The target is a DUF5318 domain-containing protein from Thermocatellispora tengchongensis, possibly a single domain of it: MDYGLAKRATVRSLRTGRCSHDDVCDAHPYLLRAARYHGEPTERLCPVCERRNVTNVTYVYGDELGRQVGRVKATSDLAEMAREYREFRVYVVEVCQGCGWNHLTVSFVLGNGDPPQET

The starting design is a 93-residue minibinder: MARRRSSGYRIVEVTVTLEYGGKTYTRTFSVLVRVDDDDSEEEVLRKIRREARRAARMWLQAIRAGDLDGFYALMHAIEKNYRFILRAYRRRR

Here is the predicted structure of the unmutated complex.
């Protein structure tokens, strides 16, 4: 799912005074740490503060993933995981480390589609 | 008498209880559902249950992995997005 329409509507609401900066710049402390130490920089300017680019933080969830669940993944890791695991879901959150803007940008399913292996 | 002109989004809070490792976990999740004008109560309940099941499965995966901090950080961002979707679209249809 692509959340781009919701992002644009949220920014419009801020610009027209229908919500405050505190409503949108409220990144969870653990998300800010993930962005700082494990995030992937982007070329997209933060839509709120307009002073720095947002950072992507990627999480994965799936029944087969074990300890991978809840760990921040690099984009390059996803291709390898898609060959290894039958099915898992990816969540990408953009974060501004400067002002605390955070937005779920996309979620999608990856995997090889193989039937469960009996071993 | 005001009329509903179109379908819209609804946030529903669902309390989920899970058992794992001899412990009981309880959390209230916010889920987003699209309610169409012609949805029956049963159709709305099916949509709510589907979304709650998705959140509960993610939660169980995080419990098994032993890393709930990442899960709660992600859920904060997800559930916040739902509130903005609801706010952004509430009076525009």
């Amino acid at each position: 799912m692509d959340y781009g329409l919701a992002k644009r509507a949220t920014v419009r609401s801020l610009r027209t005074g229908r919500c405050s900066h505190d409503d949108v710049c409220d990144a969870h402390p653990y998300l800010l740490r993930a962005a700082r130490y494990h995030g992937e920089p982007t070329e997209r300017l933060c839509p709120v503060c307009e002073r720095r680019n947002v950072t992507n933080v990627t999480y994965v969830y799936g029944d087969e993933l074990g300890r991978q669940v809840g760990r921040v993944k690099a984009t390059s890791d996803l291709a390898e995981m898609a060959r290894e695991y039958r099915e898992f879901r990816v969540y990408v959150v953009e974060v501004c480390q400067g002002c605390g803007w955070n937005h779920l940008t996309v979620s999608f399913v990856l995997g090889n589609g193989d039937p469960p292996q009996e071993t | 008498m005001a009329r509903r002109r179109s379908s819209g989004y609804r946030i529903v809070e669902v309390t989920v209880t899970l058992e794992y490792g001899g412990k009981t976990y309880t959390r209230t999740f916010s889920v987003l559902v699209r309610v169409d004008d012609d949805d029956s109560e049963e159709e709305v309940l099916r949509k709510i249950r589907r979304e709650a099941r998705r959140a509960a499965r993610m939660w169980l995966q995080a419990i098994r992995a032993g890393d709930l901090d990442g899960f709660y950080a992600l859920m904060h961002a997800i559930e916040k997005n739902y509130r903005f979707i609801l706010r952004a679209y509430r009076r525009r249809r």

The binder meets the target mainly through two helices. The first lies by the target's Tyr61, Tyr91 and the loop from Gly62 to Val69. The second runs from the target's His28 and Tyr30, across strands bearing Val93, Asn102 and Leu104, to the helix carrying Ala6 and Thr10.

All structures and binding outcomes here come from computation, not measurement. Each design is compared with the parent sequence, the best so far, and replacements always refer to the binder.

## Design 1: Ala65 and Asn81

After A65V/N81T, is the binder predicted to bind more or less avidly?

Result: More avidly, it seems. Val65, in the first helix, touches the target's Val69 as alanine did. Thr81, in the second, preserves asparagine's hydrogen bond to the target's Leu104 backbone and also meets Tyr3 and His103. Its branched side chain may fill this spot better, though neither replacement is tested alone. Both enter the parent sequence.

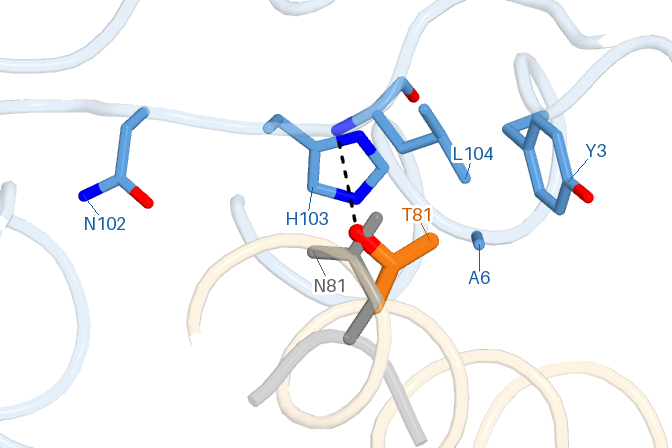
N81T beside target Tyr3, His103 and Leu104, with the old side chain gray, the new one orange and target residues blue. Throughout, dashed lines are the polar contacts of just the one model drawn; a bond that most other predictions lack is treated as absent in the text.

## Design 2: Gln61, Ala73 and Phe84

Is Q61W/A73R/F84H predicted to be the better binder?

Result: No, predicted far worse, with no reliable bound arrangement. In the parent, Gln61 hydrogen-bonds to the target's Gly62 and Asp63, Ala73 nestles against His28, Tyr30 and Leu31, and Phe84 covers Thr10 and Cys19. Lost bonds or crowding could be responsible, but the effects cannot be separated.

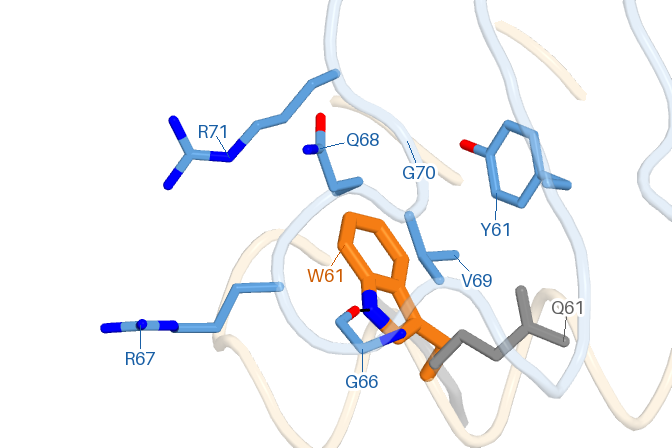
Q61W near target Tyr61 and the stretch from Gly66 to Arg71.

## Design 3: Met58, Lys80 and Phe84

True or false: M58L/K80Y/F84V would boost predicted affinity.

Result: False; predicted affinity falls sharply, and the binder finds no convincing placement. The parent's Met58 rests against target Tyr61 and Tyr91, while Lys80 forms a salt bridge with Asp26 and hydrogen bonds to Val24 and Asn102. Tyrosine cannot supply that charge, although the other replacements may also contribute.

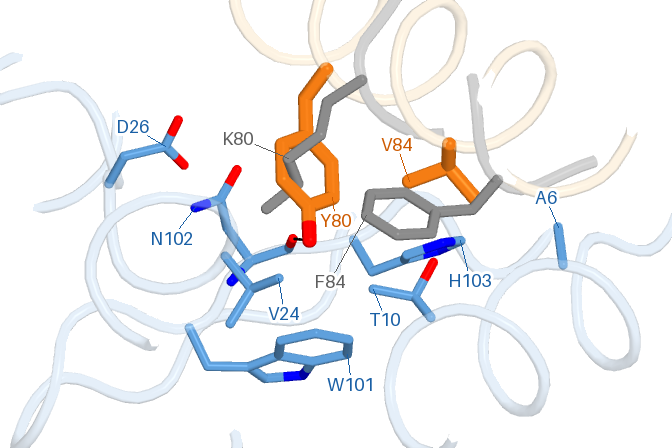
K80Y and F84V near target Thr10, Val24, Asp26 and Asn102.

## Design 4: Leu32, Gly70 and Ile85

Judge L32E/G70S/I85V: does predicted binding drop?

Result: Yes, it is predicted to drop. Strand position 32 and helix position 70 only graze the target before and after. Shortening Ile85 to valine keeps contact with target Ala6 but gives up Tyr3, a plausible but unisolated cause.

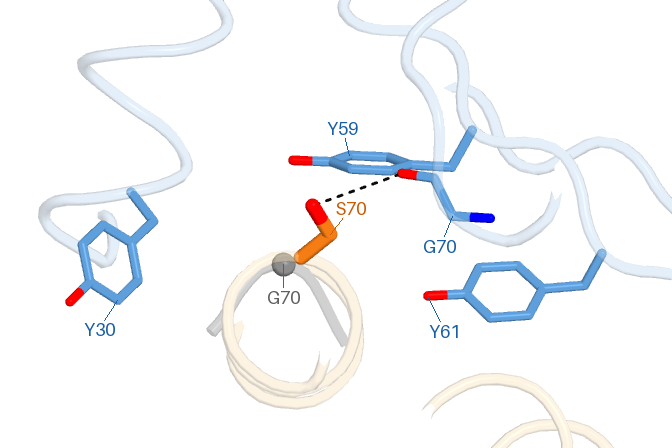
G70S near target Tyr30, Tyr59, Tyr61 and Gly70.

## Design 5: Ile78

Up, down or flat: how does I78M affect predicted binding?

Result: Essentially flat. Methionine lies against the same target residues as isoleucine, Tyr91 and Leu104, suggesting that a flexible hydrophobic chain can stand in for a branched one. The parent keeps Ile78.

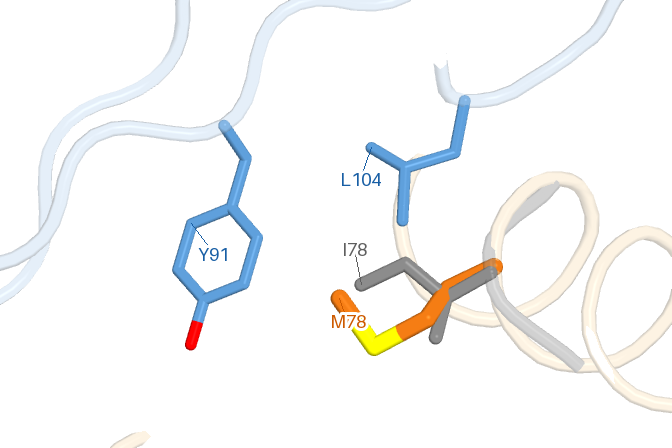
I78M beside target Tyr91 and Leu104.

## Design 6: Met58 and Ala73

Classify the modelled effect of M58Y/A73W on affinity: enhancing, neutral or detrimental?

Result: Strongly detrimental in the model. Tyr58 retains target Tyr61 but exchanges Tyr91 for Gly62, and Trp73 adds Tyr59 to alanine's contacts. Meanwhile, binder Val65 loses target Val69, and binder Gln61 bonds to the backbone of Asp63 instead of its side chain. The larger rings may push the first helix out of place.

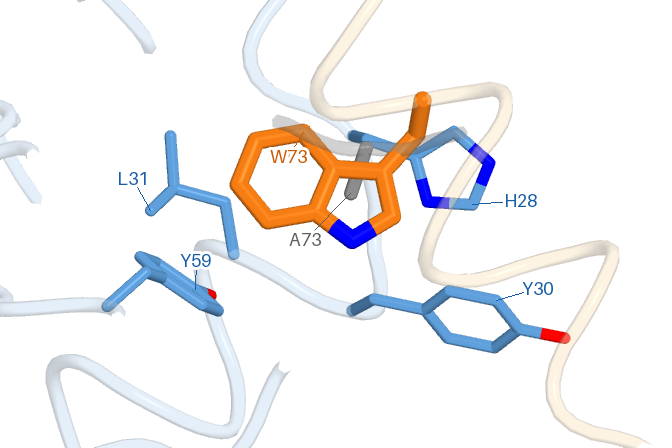
A73W among target His28, Tyr30, Leu31 and Tyr59.

## Design 7: Ala73 and Lys80

After A73D/K80M, is binding expected to be more or less avid?

Result: Far less avid, it seems, and the modelled complex is uncertain. Aspartate brings charge to alanine's largely nonpolar seat by target Tyr30 and Leu31. Methionine has roughly lysine's reach but cannot form its salt bridge with target Asp26. Either could explain the loss.

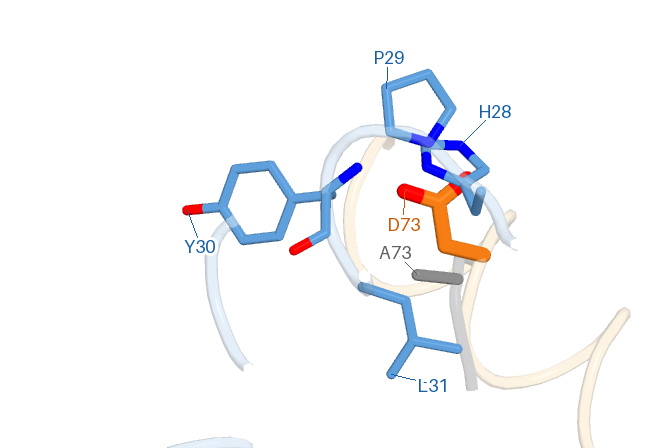
A73D near target His28, Tyr30 and Leu31, with the variant laid onto the parent's pose.

## Design 8: Met58, Leu74 and Tyr89

Is M58F/L74W/Y89M predicted to bind better?

Result: No, predicted much worse, without a dependable binding position. In the parent, Met58 and Leu74 share the target's Tyr61 and Tyr91, Leu74 also reaches Tyr59, and Tyr89 touches Leu5. Added rings may overfill this tyrosine patch, though no replacement can be singled out.

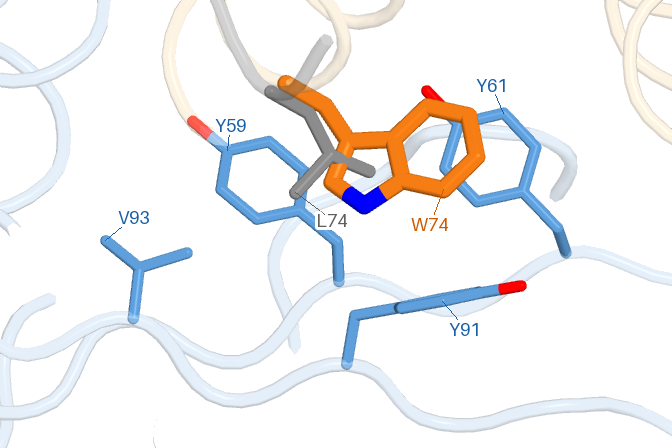
L74W near target Tyr59, Tyr61, Tyr91 and Val93.

## Design 9: Lys80, Thr81 and Tyr89

True or false: K80M/T81W/Y89L would raise computed affinity.

Result: False; computed affinity plunges, and no trustworthy complex emerges. Lys80 again loses its charged tip, and the tyrosine against target Leu5 becomes smaller. Tryptophan may also be too large for threonine's place among target Tyr3, His103 and Leu104.

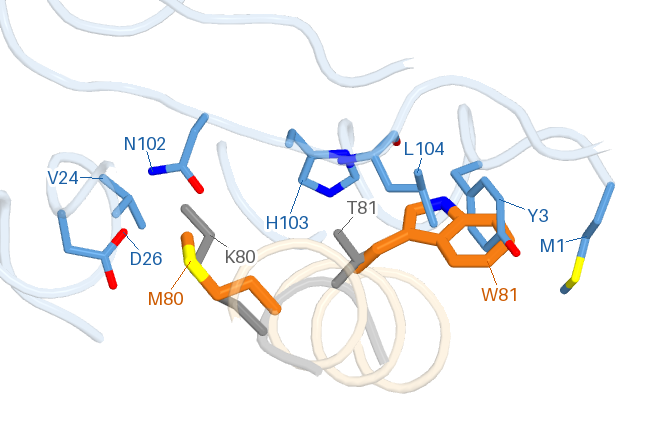
T81W and K80M near target Tyr3, Asp26, Asn102 and Leu104, with the variant laid onto the parent's pose.

## Design 10: Tyr9, Tyr82 and Ala88

Judge Y9N/Y82W/A88Y: does modelled binding drop?

Result: Yes, it drops in the model. Asn9, on the first strand, loses tyrosine's contact with target Met1, while Trp82 maintains contact with Tyr3. Tyr88 reaches further than alanine, resting on target Ala9 and hydrogen-bonding to Ser13. That added bond evidently does not ensure a net gain.

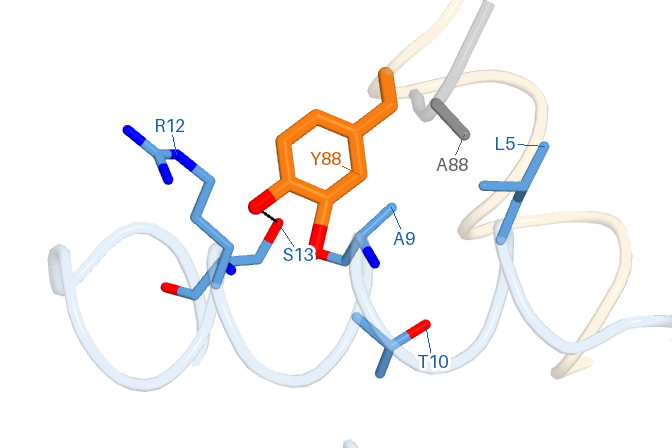
A88Y beside target Ala9 and Ser13.

## Design 11: Ile78

Up, down or flat: what does I78F do to predicted binding?

Result: Down, by a large predicted margin. Phenylalanine still meets target Tyr91 and Leu104, but binder Ala77 loses Val93 and binder Thr81 loses its bond to the Leu104 backbone. Since methionine is tolerated here, the rigid ring probably wedges the helix away.

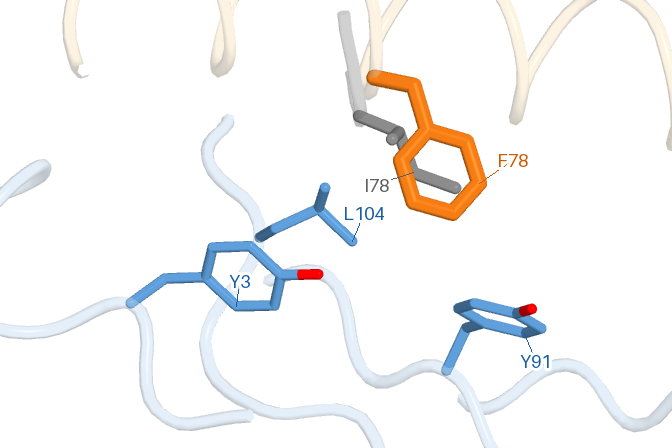
I78F near target Tyr3, Tyr91 and Leu104.

## Design 12: Arg54

Is the computed effect of R54I on affinity enhancing, neutral or detrimental?

Result: Enhancing, by prediction. Arg54, in the first helix, holds a positive charge close to the target's Arg89. Isoleucine keeps the contact without the charge, which likely relieves repulsion. R54I joins the parent sequence.

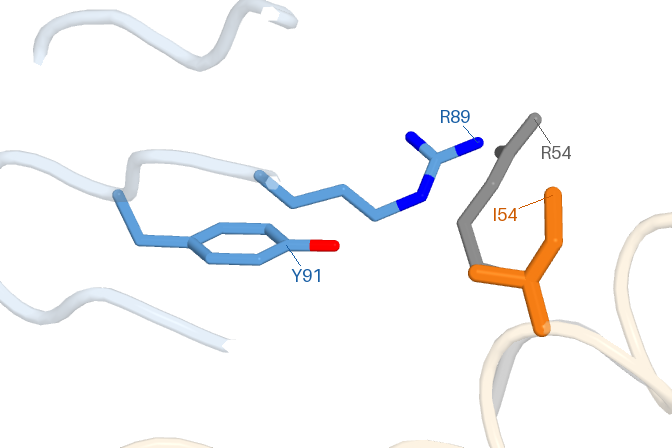
R54I near target Arg89 and Tyr91.

## Design 13: Phe71 and Leu74

After F71W/L74W, is the binder predicted to bind more or less avidly?

Result: Much less avidly, it seems, with its placement left in doubt. Both original residues lean against target Tyr61, and both become bulkier. As in design 8, crowding at the tyrosine patch is plausible, but L74W is again not isolated.

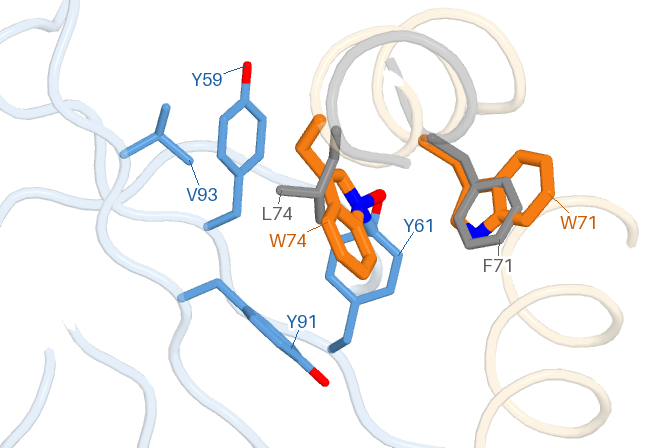
L74W and F71W near target Tyr59, Tyr61 and Tyr91.

## Design 14: Gln61

Is Q61R predicted to be the better binder?

Result: No, predicted far worse. Arginine still touches target Val69, but loses glutamine's hydrogen bonds to Gly62 and Asp63 and approaches the like-charged Arg71. Binder Ile54, Met58 and Val65 all lose contacts, suggesting that the first helix shifts. New salt bridges from binder Arg50 and Glu51 do not compensate.

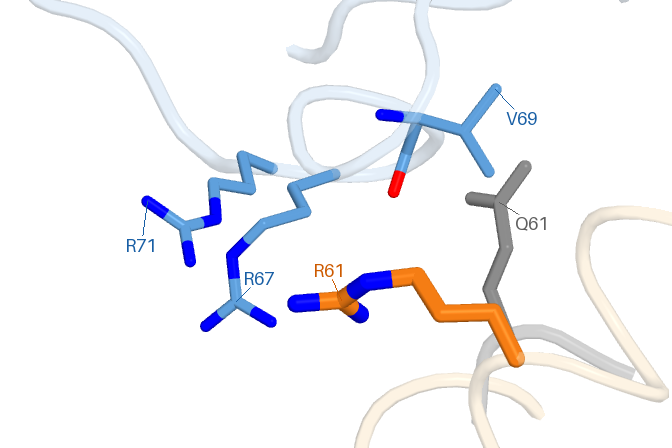
Q61R near target Arg67, Val69 and Arg71, with the old binder laid onto the new pose.

## Design 15: Asp67, Gly70 and Ala77

True or false: D67R/G70E/A77T would boost expected affinity.

Result: True, expected affinity goes up. In the loop between the helices, Asp67 only brushes the target, whereas arginine hydrogen-bonds to the backbone of target Arg67 and Val69, despite the nearby charge of Arg71. Binder Glu70 settles against target Tyr30. Thr77 keeps alanine's contact with target Val93, reaches His103 and hydrogen-bonds to Asn102, suiting a partly polar surface. The credit cannot be divided, and all three enter the parent sequence.

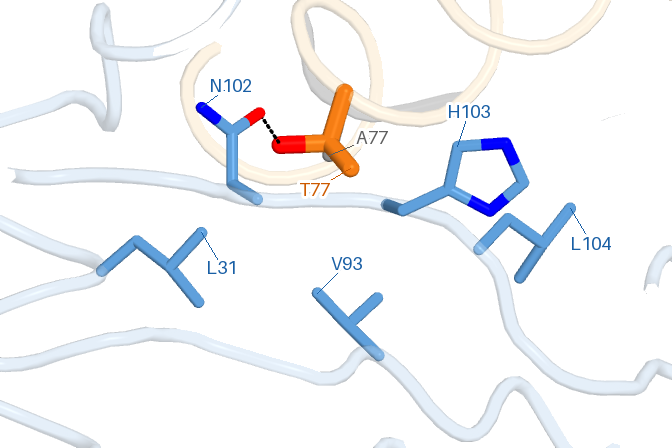
A77T beside target Val93, Asn102 and His103.

## Design 16: Arg92

Judge R92L: does predicted binding drop?

Result: No, it is predicted to hold about steady. Neither side chain makes lasting contact with the target from the binder's tail, which probably explains the indifference. The parent keeps Arg92.

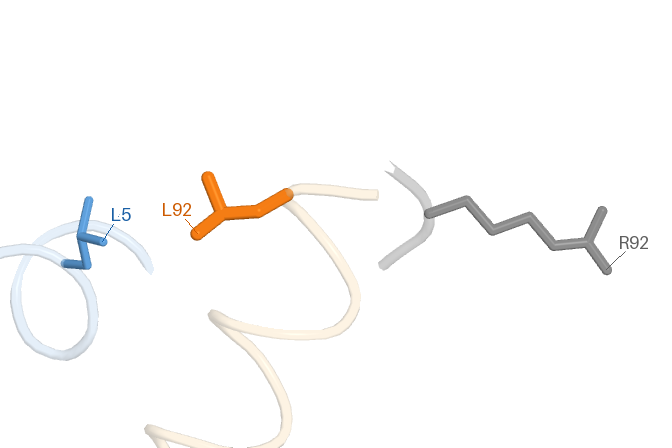
R92L and target Leu5, with the old binder laid onto the new pose.

## Design 17: Phe84

Up, down or flat: how does F84R affect computed binding?

Result: Roughly flat. Arginine keeps target Thr10 and trades Cys19 and Val24 for contact with Trp101 and hydrogen bonds to Asn102 and His103. Binder Lys80 loses its bonds to the Val24 and Asn102 backbones while gaining one to Asp23. Gains and losses may cancel, and the parent keeps Phe84.

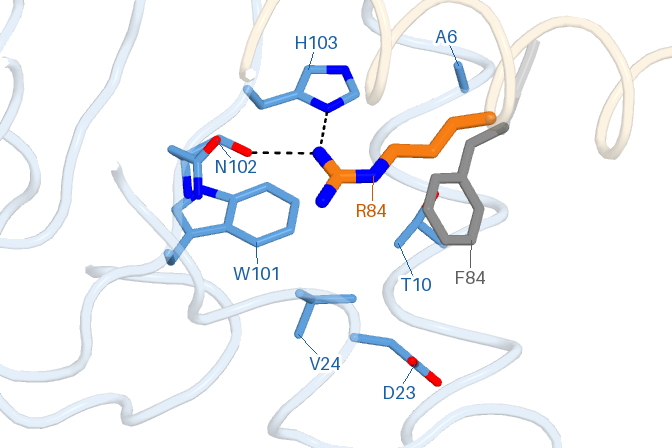
F84R near target Thr10, Val24, Trp101, Asn102 and His103.

## What this target wants

Design 15 is the best overall, carrying R54I/A65V/D67R/G70E/A77T/N81T. It is predicted to bind far better than the start, with a confidently modelled interface.

Its sequence is: MARRRSSGYRIVEVTVTLEYGGKTYTRTFSVLVRVDDDDSEEEVLRKIRREARIAARMWLQAIRVGRLDEFYALMHTIEKTYRFILRAYRRRR

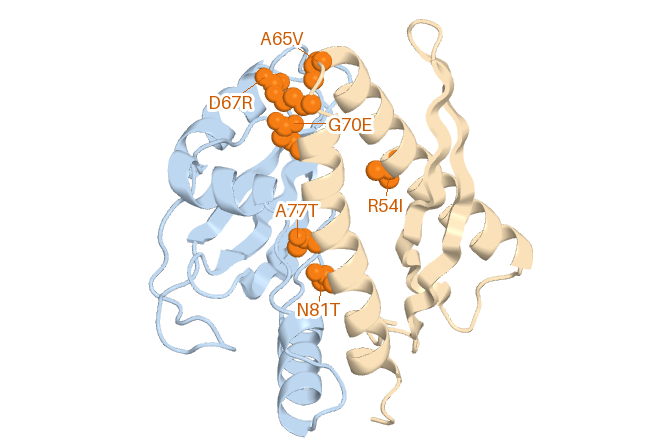
The final complex, with the target pale blue, the binder pale orange and side chains that differ from the start as orange spheres.

The predictions favor a close-fitting hydrophobic center, with binder Met58, Phe71, Leu74 and Ile78 against the target's tyrosine patch. Position 78 accepts isoleucine or methionine, but not phenylalanine. Every design with a larger ring at 58, 71 or 74, or anything but alanine at 73, fares much worse in the predictions, though always with other replacements present.

Around that center, the predictions favor binder Gln61 bonding to target Gly62 and Asp63, and a nonpolar residue such as Ile54 facing target Arg89. They also support keeping binder Lys80 paired with target Asp26, although it is never changed alone. Compact threonines at 77 and 81, bonding to target Asn102 and Leu104, arrive in favored combinations, as do binder Val65, Arg67 and Glu70. Positions 84 and 92 allow some latitude.

The main things to avoid are extra bulk in the center, arginine at 54 or 61 facing the target's own arginines, and new contacts gained by displacing established ones.